# Antibody Fv variants against UPF0248 protein ENV36_06610

An arginine near the end of the target sequence reaches between the antibody's heavy chain (HC) and light chain (LC), touching both. The target is UPF0248 protein ENV36_06610 from a Candidatus Bathyarchaeota archaeon. All structures and binding effects here are computed predictions, with no experimental measurement behind them.

Target sequence: MYLLKVKCFDFKMHPLKNILNKLFWGGKEKPEDYKIVYIHRGAPGNLKSLNASCITKIGKSWFSFKDNEEEKIIPFHRVTLIVNLKTGEYLWRKL

Starting Fv: VH: QVQLQQWGAGLLKPSETLSLTCAVYGGSFSGYLYSWIRQPPGKGLEWIGEIKDSGSTNYNPSLKSRVTMSVDTSKNQFSLKVSSVTAADTAVYFCARDFPGGPGPKVWGKGTTVTVSS VL: QSVLTQPPSASGTPGQRVSISCSGSSSAITEDLVWWYQQLPGTAPKLLIFHANRRPSGVPDRFSGSKSGTSASLAISGLRSEDEADYYCAAAGAGSKTIVFGTGTKVTVL

Folding the sequences together gives this model.
């Protein structure tokens, strides 16, 4: 079991899960300094964003946030950019 | 500070392939996106596309069928090719380095005038 | 495909304030994925504003950016003769994988 932990772990995780976990639990970054941009309604030209501090839960391939007392879920594959609001530098960009 | 120098053939005949190169000096090459933008005489700016230092590309959909970009990380260079040129491809061509990790032309080259003769 | 529309021209006398609009159907402006560029005659464009309202180091504070809904705006206060140039907005396009430039505005200092 433990002999395979590193390789199985890397093979199974979406890159955004690690990035978001580091943003929240890494101790160096403030989530409120970051904007997450995603595709809304399936059309690539339809963009929305949220401040990363609004995230309530990070799953294997999705995250959740509250919008008007409703919890909404965004799949990682809809995320296009994560950008630092102070510097303009990008933490992540979809290929 | 970071500077971009660009070069390539400035006079082409119809059907030839435009080829331009841009080199990055005085700063990091890795970790950035790189762009090509053109400006026909007396007209506005048109974004052609971008390439990441890893070689991944995004192109303007109206030009995608004729455009190829490449990088040479050993030389801190990136290049543009536009195939099957016509008079409509006559323009000043600019290279640019975007923001770290993502889009937005930030540092620009001085431009190369390309004329496609009839 | 979306077009970012700017007025073709704007003018003012030295010391005045000039504003340039940039509008289109792109949701990128609403989400602050907007840049502004100054192009002095015969030169390459220069970045003035990123992410709707941020100035890079070295850009004078008389250049400011703002947005309202799907419209972005560049303002030049204390207009100077050296501000006579073409100005372009740009916004993120489809999927944040492309950039679309605005139609451009020629600013004349009278």
């Amino acid at each position: 079991m433990y002999l395979l932990k590193v390789k199985c772990f890397d093979f199974k995780m979406h890159p955004l899960k690690n990035i978001l976990n580091k943003l929240f639990w890494g101790g160096k970054e403030k989530p409120e300094d970051y904007k997450i941009v995603y595709i809304h309604r399936g059309a690539p030209g339809n963009l929305k964003s949220l401040n990363a501090s609004c995230i309530t839960k990070i799953g294997k391939s999705w995250f959740s946030f509250k919008d008007n007392e409703e919890e909404k879920i965004i799949p990682f594959h809809r995320v296009t950019l994560i950008v630092n609001l102070k510097t303009g530098e990008y933490l992540w960009r979809k290929l | 500070q970071v500077q971009l120098q660009q070069w390539g053939a400035g006079l082409l005949k119809p059907s030839e392939t435009l080829s331009l190169t841009c080199a990055v000096y005085g700063g990091s090459f890795s970790g950035y996106l790189y762009s090509w933008i053109r400006q026909p005489p007396g007209k506005g700016l048109e974004w052609i596309g971008e390439i990441k230092d890893s070689g991944s590309t995004n192109y303007n959909p109206s030009l995608k069928s004729r455009v190829t970009m490449s990088v040479d990380t050993s030389k801190n260079q990136f290049s543009l090719k536009v195939s099957s040129v016509t008079a409509a491809d006559t323009a000043v061509y600019f290279c640019a380095r975007d923001f770290p990790g993502g889009p937005g032309p930030k540092v620009w080259g001085k431009g190369t005038t390309v004329t496609v003769s009839s | 495909q979306s077009v970012l529309t700017q007025p073709p021209s704007a003018s003012g006398t030295p010391g005045q304030r000039v504003s340039i609009s940039c509008s289109g159907s792109s949701s990128a402006i609403t989400e602050d994925l907007v840049w502004w560029y100054q192009q002095l005659p015969g030169t390459a464009p220069k970045l003035l504003i990123f992410h709707a309202n941020r100035r890079p180091s070295g850009v004078p504070d008389r250049f400011s950016g703002s947005k309202s809904g799907t419209s972005a705006s560049l303002a030049i206060s204390g207009l100077r003769s050296e501000d006579e140039a073409d100005y372009y907005c740009a916004a993120a396009g489809a999927g944040s994988k492309t950039i679309v430039f605005g139609t451009g505005t020629k600013v004349t200092v009278l």

Numbering runs sequentially along each chain, not by an antibody scheme. The arginine, target R93, starts in a salt bridge with HC E50. Each variant makes one swap in the running best and is compared with it.

## LC CDR1 and the strand at target L47

The first variant changes E to L at position 31 of the LC. The glutamate lies against target L47, K48 and S49, hydrogen bonding to S49 and, through its backbone, to K35. Swap in leucine and the Fv ends up a stronger predicted binder, becoming the running best. The pose shifts, leaving the leucine touching only L47. With less contact at this position, the gain may come from removing the acid or from the new pose.

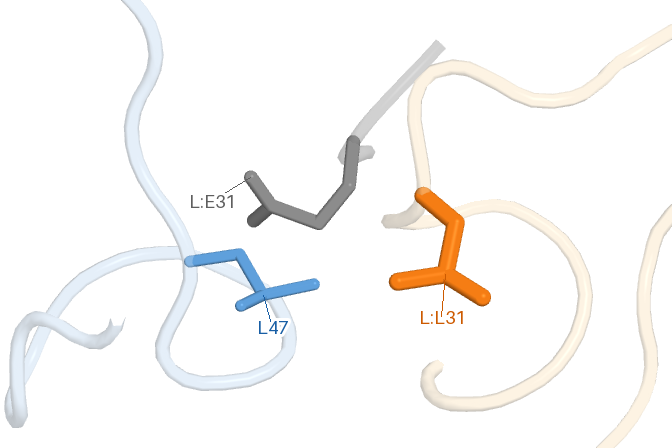
E to L at LC position 31 beside target L47, with the old binder laid onto the new pose, the old side chain gray, the new one orange and the target blue. These views use one predicted model apiece and draw its polar contacts as dashes; the text goes by what most predictions agree on, which may be fewer bonds.

Next comes L to S at position 31 of the LC, replacing the leucine that rests on target L47. Upon this swap, the complex is predicted to form about as readily, so leucine stays. Serine touches target L47 and K48, and its adequacy suggests that hydrophobic bulk is not essential here.

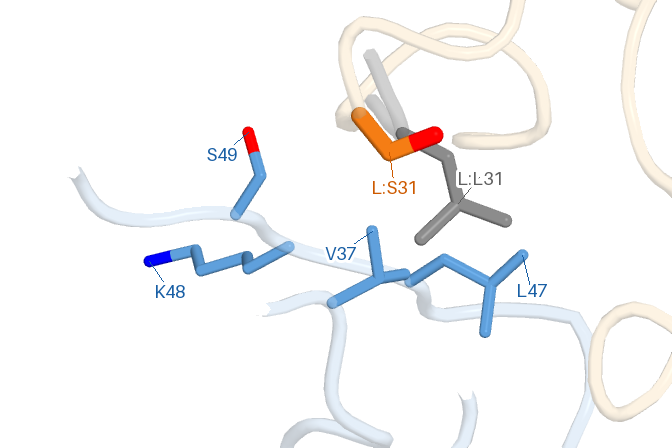
L to S at LC position 31 with target V37, L47, K48 and S49, the old binder laid onto the new pose.

## HC CDR3 and the loop at target G88

HC F99 covers target T87, G88 and Y90, and the swap is F to Q at position 99. Predicted affinity is greatly reduced. No reliable pose emerges, but a flexible polar amide is probably a poor substitute for a flat ring lying over a glycine.

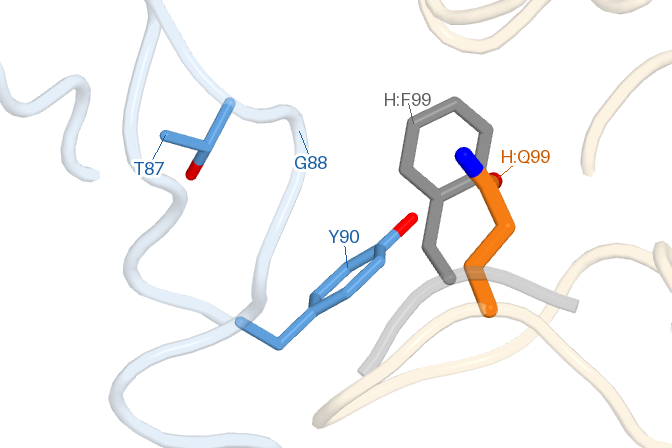
F to Q at HC position 99 with target T87, G88 and Y90.

The same ring is replaced in F to R at position 99 of the HC. With arginine, the Fv ends up a far weaker predicted binder, and phenylalanine is kept. The pose is again uncertain. Together, these variants suggest that the loop suits a nonpolar or aromatic partner.

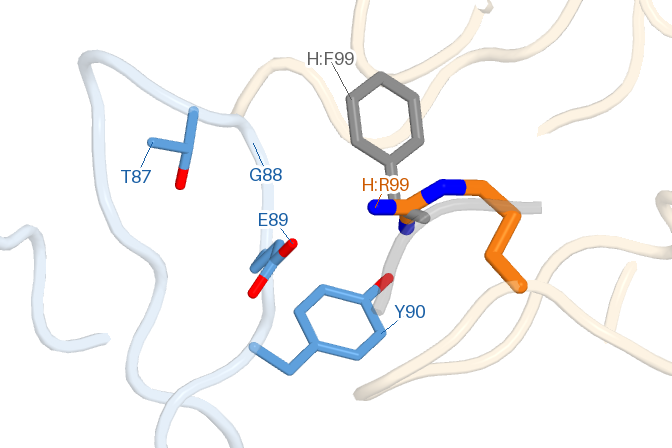
F to R at HC position 99 with target T87, G88, E89 and Y90.

## LC CDR1 and CDR3, from target L47 to the tail

T to D at position 30 of the LC replaces a threonine that sits against target P44 and G45. The modelled complex forms less readily, so threonine stays. Aspartate contacts target L47 while LC L31 loses its hold there, and trading a hydrocarbon neighbor for a charge plausibly explains the cost.

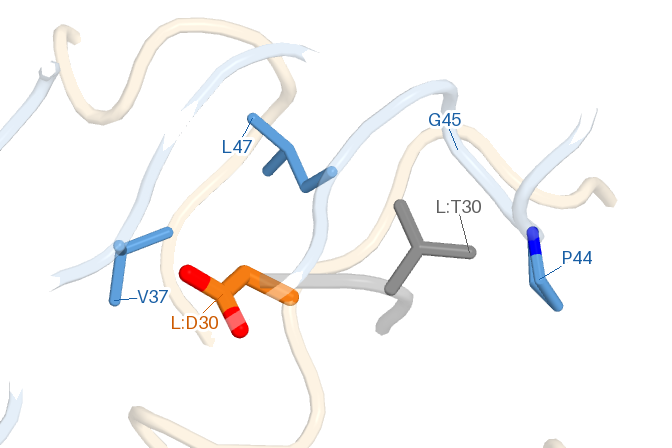
T to D at LC position 30 with target V37, P44, G45 and L47.

LC S96 now offers only a backbone hydrogen bond to target R93. After S to F at position 96, predicted affinity is essentially unchanged, and the swap is not kept. The backbone bond survives and the ring reaches target V37, L47 and T80. However, the pose shifts and LC H51 loses its hydrogen bond to target Y90, so gains and losses may cancel.

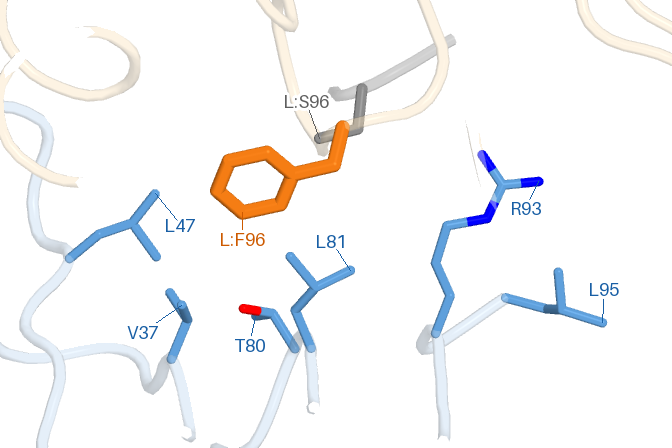
S to F at LC position 96 with target V37, L47, T80, L81, R93 and L95.

The same serine is changed in S to L at position 96 of the LC. Swap in leucine and the Fv ends up a stronger predicted binder, the new running best. It keeps the backbone bond and nestles against target L47 and L81, while LC L31 gains a backbone hydrogen bond to target K35. Leucine seems to fill this hydrophobic patch without the shift in pose that accompanies phenylalanine.

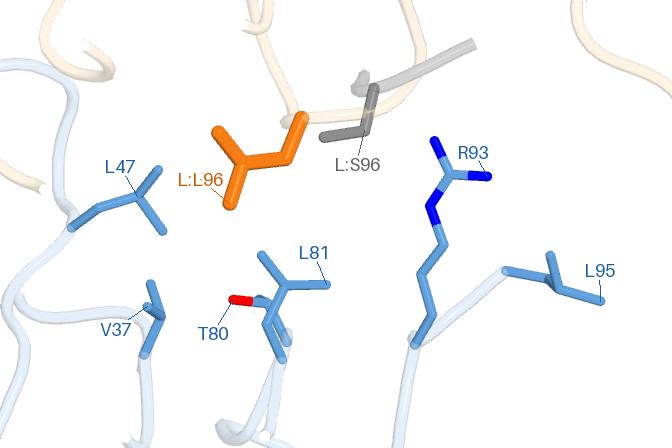
S to L at LC position 96 with target V37, L47, T80, L81, R93 and L95.

Besides that bond to K35, LC L31 now lies along target L47, K48 and S49. Upon L to D at position 31, the complex is predicted to form far less readily, and leucine remains. There is no trustworthy pose to inspect. Since both acids fare worse than leucine while serine matches it, negative charge looks unwelcome here despite the nearby target lysines.

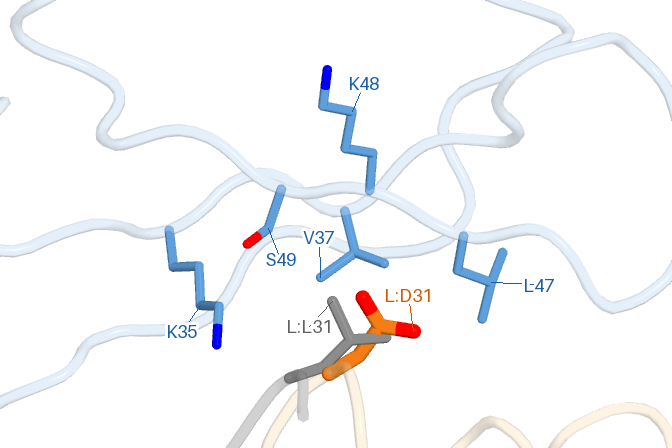
L to D at LC position 31 with target K35, V37, L47, K48 and S49.

K to E at position 97 of the LC replaces a lysine that hydrogen bonds to the backbone of target L95. Computed affinity is sharply reduced, so lysine stays. Glutamate only grazes target R93. It cannot donate the lysine's hydrogen bond, which likely outweighs any attraction to the basic residues in the tail.

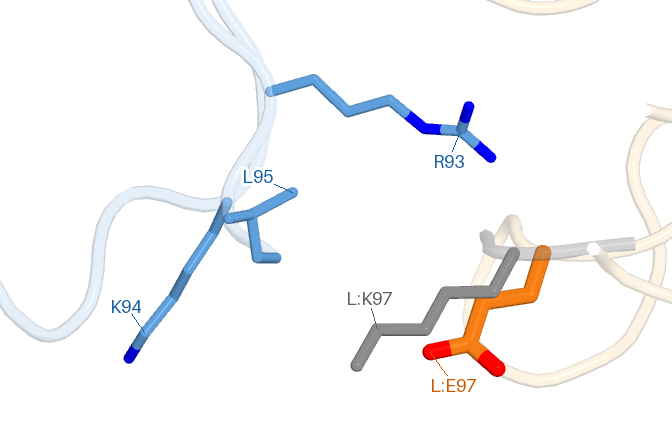
K to E at LC position 97 with target R93, K94 and L95.

## The center, around target L81, Y90 and R93

HC L33 makes only glancing contact with target R93 in the running best. Swap L to Y at position 33 and the Fv ends up a stronger predicted binder, which is carried forward. Tyrosine lies against R93, possibly through a cation–π interaction, the attraction between a positive group and an aromatic face.

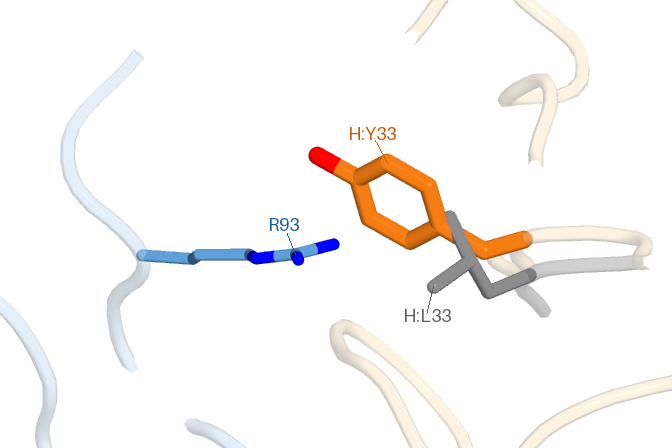
L to Y at HC position 33 with target R93.

On the other chain, LC L33 rests on target L81. Upon L to W at position 33 of the LC, the modelled complex forms far less readily, and the swap is dropped. Tryptophan touches target V37, L81, V83 and Y90, but the hydrogen bond from LC H51 to Y90 disappears. Other variants lose that bond at no clear cost, so crowding by the large ring may be the better explanation.

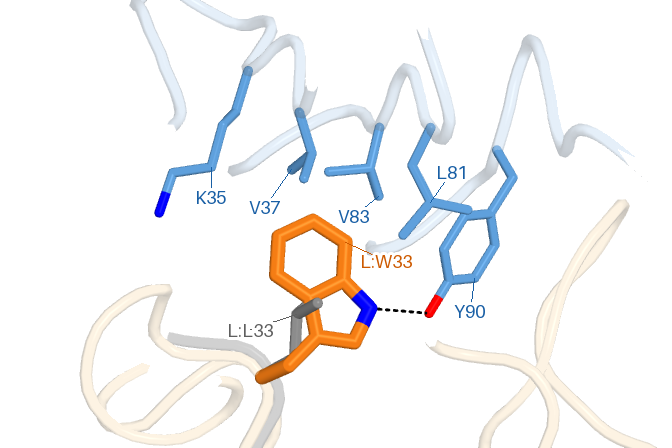
L to W at LC position 33 with target K35, V37, L81, V83 and Y90.

HC P100 contacts target E89 and makes a main-chain hydrogen bond with the backbone of Y90. After P to L at position 100, predicted affinity is about unchanged, and proline stays. Leucine preserves both contacts, although LC H51 again loses its bond to Y90. The backbone probably matters more here than the side chain.

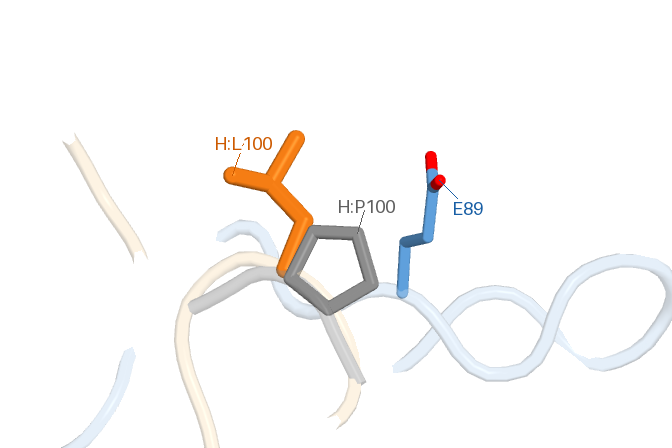
P to L at HC position 100 with target E89.

Y to D at position 33 of the HC puts an acid in place of the ring against target R93. The Fv ends up a weaker predicted binder, so tyrosine is retained. Aspartate does form a salt bridge with R93, but the positive HC K52 now sits close to that arginine. With HC E50 already supplying a countercharge, another acid may not repay the loss of the ring.

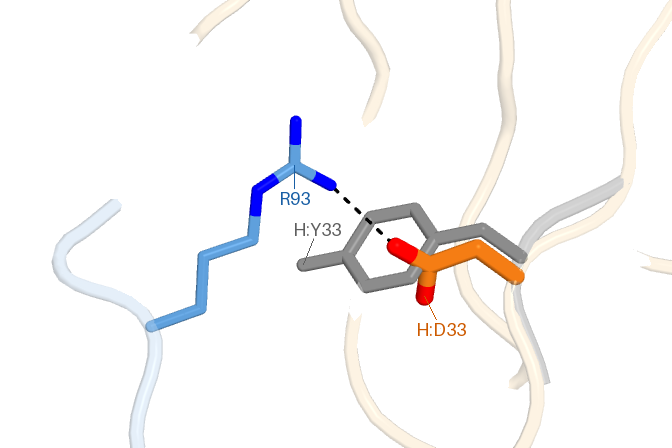
Y to D at HC position 33 with target R93.

Y to I at position 33 of the HC replaces the same ring with a branched hydrocarbon. Upon this swap, the complex is predicted to form less readily, and tyrosine again stays. Isoleucine scarcely reaches target R93, much like the original leucine, suggesting that hydrophobicity alone is not enough.

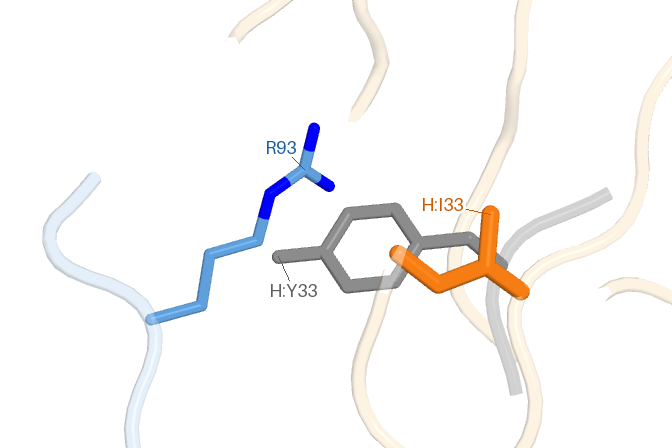
Y to I at HC position 33 with target R93.

## LC CDR1 and the loop at target P44

LC S27 leans on target P44. After S to Y at position 27, computed affinity is much the same, and serine is kept. Tyrosine spreads over target P44, G45 and L47 and hydrogen bonds to the L47 backbone. The contacts do not explain why this brings no clear gain.

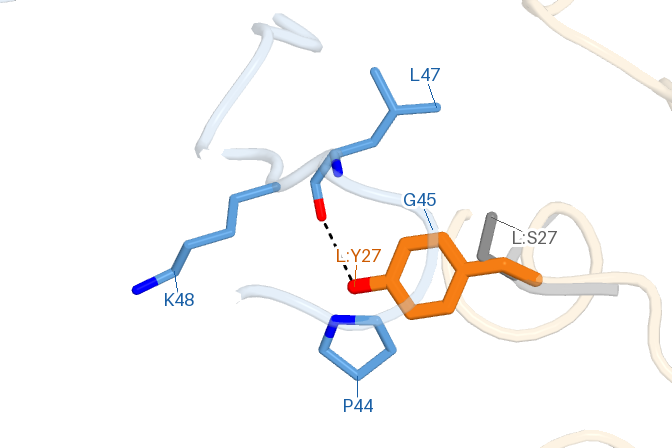
S to Y at LC position 27 with target P44, G45, L47 and K48.

S to D at position 27 of the LC replaces the same serine beside target P44. With aspartate, the Fv is expected to bind much like the running best, which stands. The new side chain touches target G45 instead, and the position appears tolerant of both size and charge.

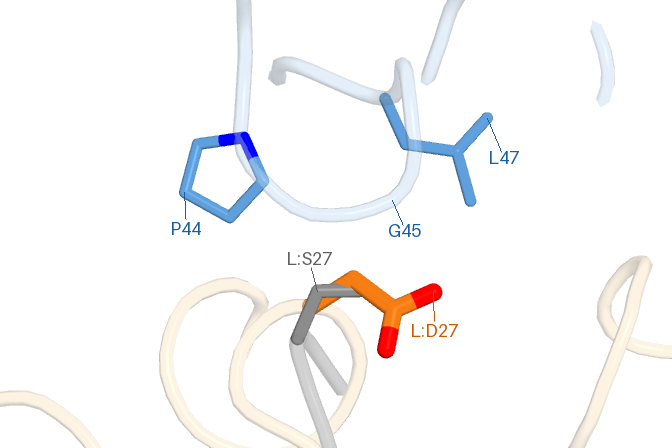
S to D at LC position 27 with target P44, G45 and L47.

## The whole interface

The best design overall carries E to L at LC position 31, S to L at LC position 96 and L to Y at HC position 33. It is predicted to bind far better than the start, with a confidently modelled interface.

Final Fv: VH: QVQLQQWGAGLLKPSETLSLTCAVYGGSFSGYYYSWIRQPPGKGLEWIGEIKDSGSTNYNPSLKSRVTMSVDTSKNQFSLKVSSVTAADTAVYFCARDFPGGPGPKVWGKGTTVTVSS VL: QSVLTQPPSASGTPGQRVSISCSGSSSAITLDLVWWYQQLPGTAPKLLIFHANRRPSGVPDRFSGSKSGTSASLAISGLRSEDEADYYCAAAGAGLKTIVFGTGTKVTVL

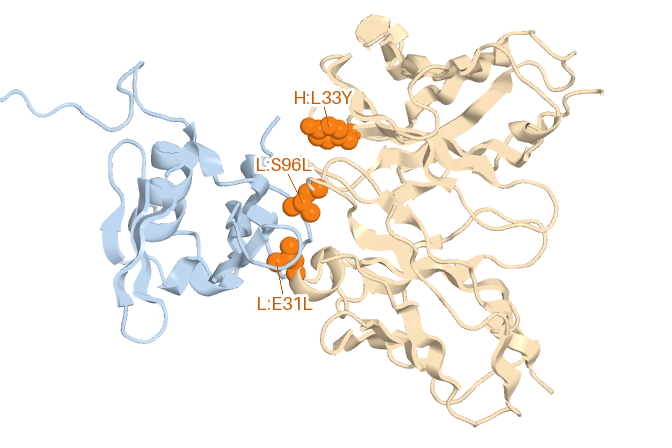
The final complex, with the target pale blue, the binder pale orange and side chains that differ from the start as orange spheres.

The predictions favor aromatic rings at HC 33, against target R93, and at HC 99, over target G88 and Y90. They favor medium-sized hydrophobic side chains at LC 96, on target L47 and L81, and at LC 33, on L81. LC 31 does best uncharged, and LC 97 as a lysine that can bond to the target's backbone. Salt bridges from HC E50 to target R93 and LC D32 to target K35 persist, though no variant tests them. LC 27 and HC 100 tolerate the swaps tried.

The predictions disfavor polar replacements at HC 99, tryptophan at LC 33, and acids at LC 30, 31 and 97 or HC 33, even where the target's lysines and arginine seem to invite them.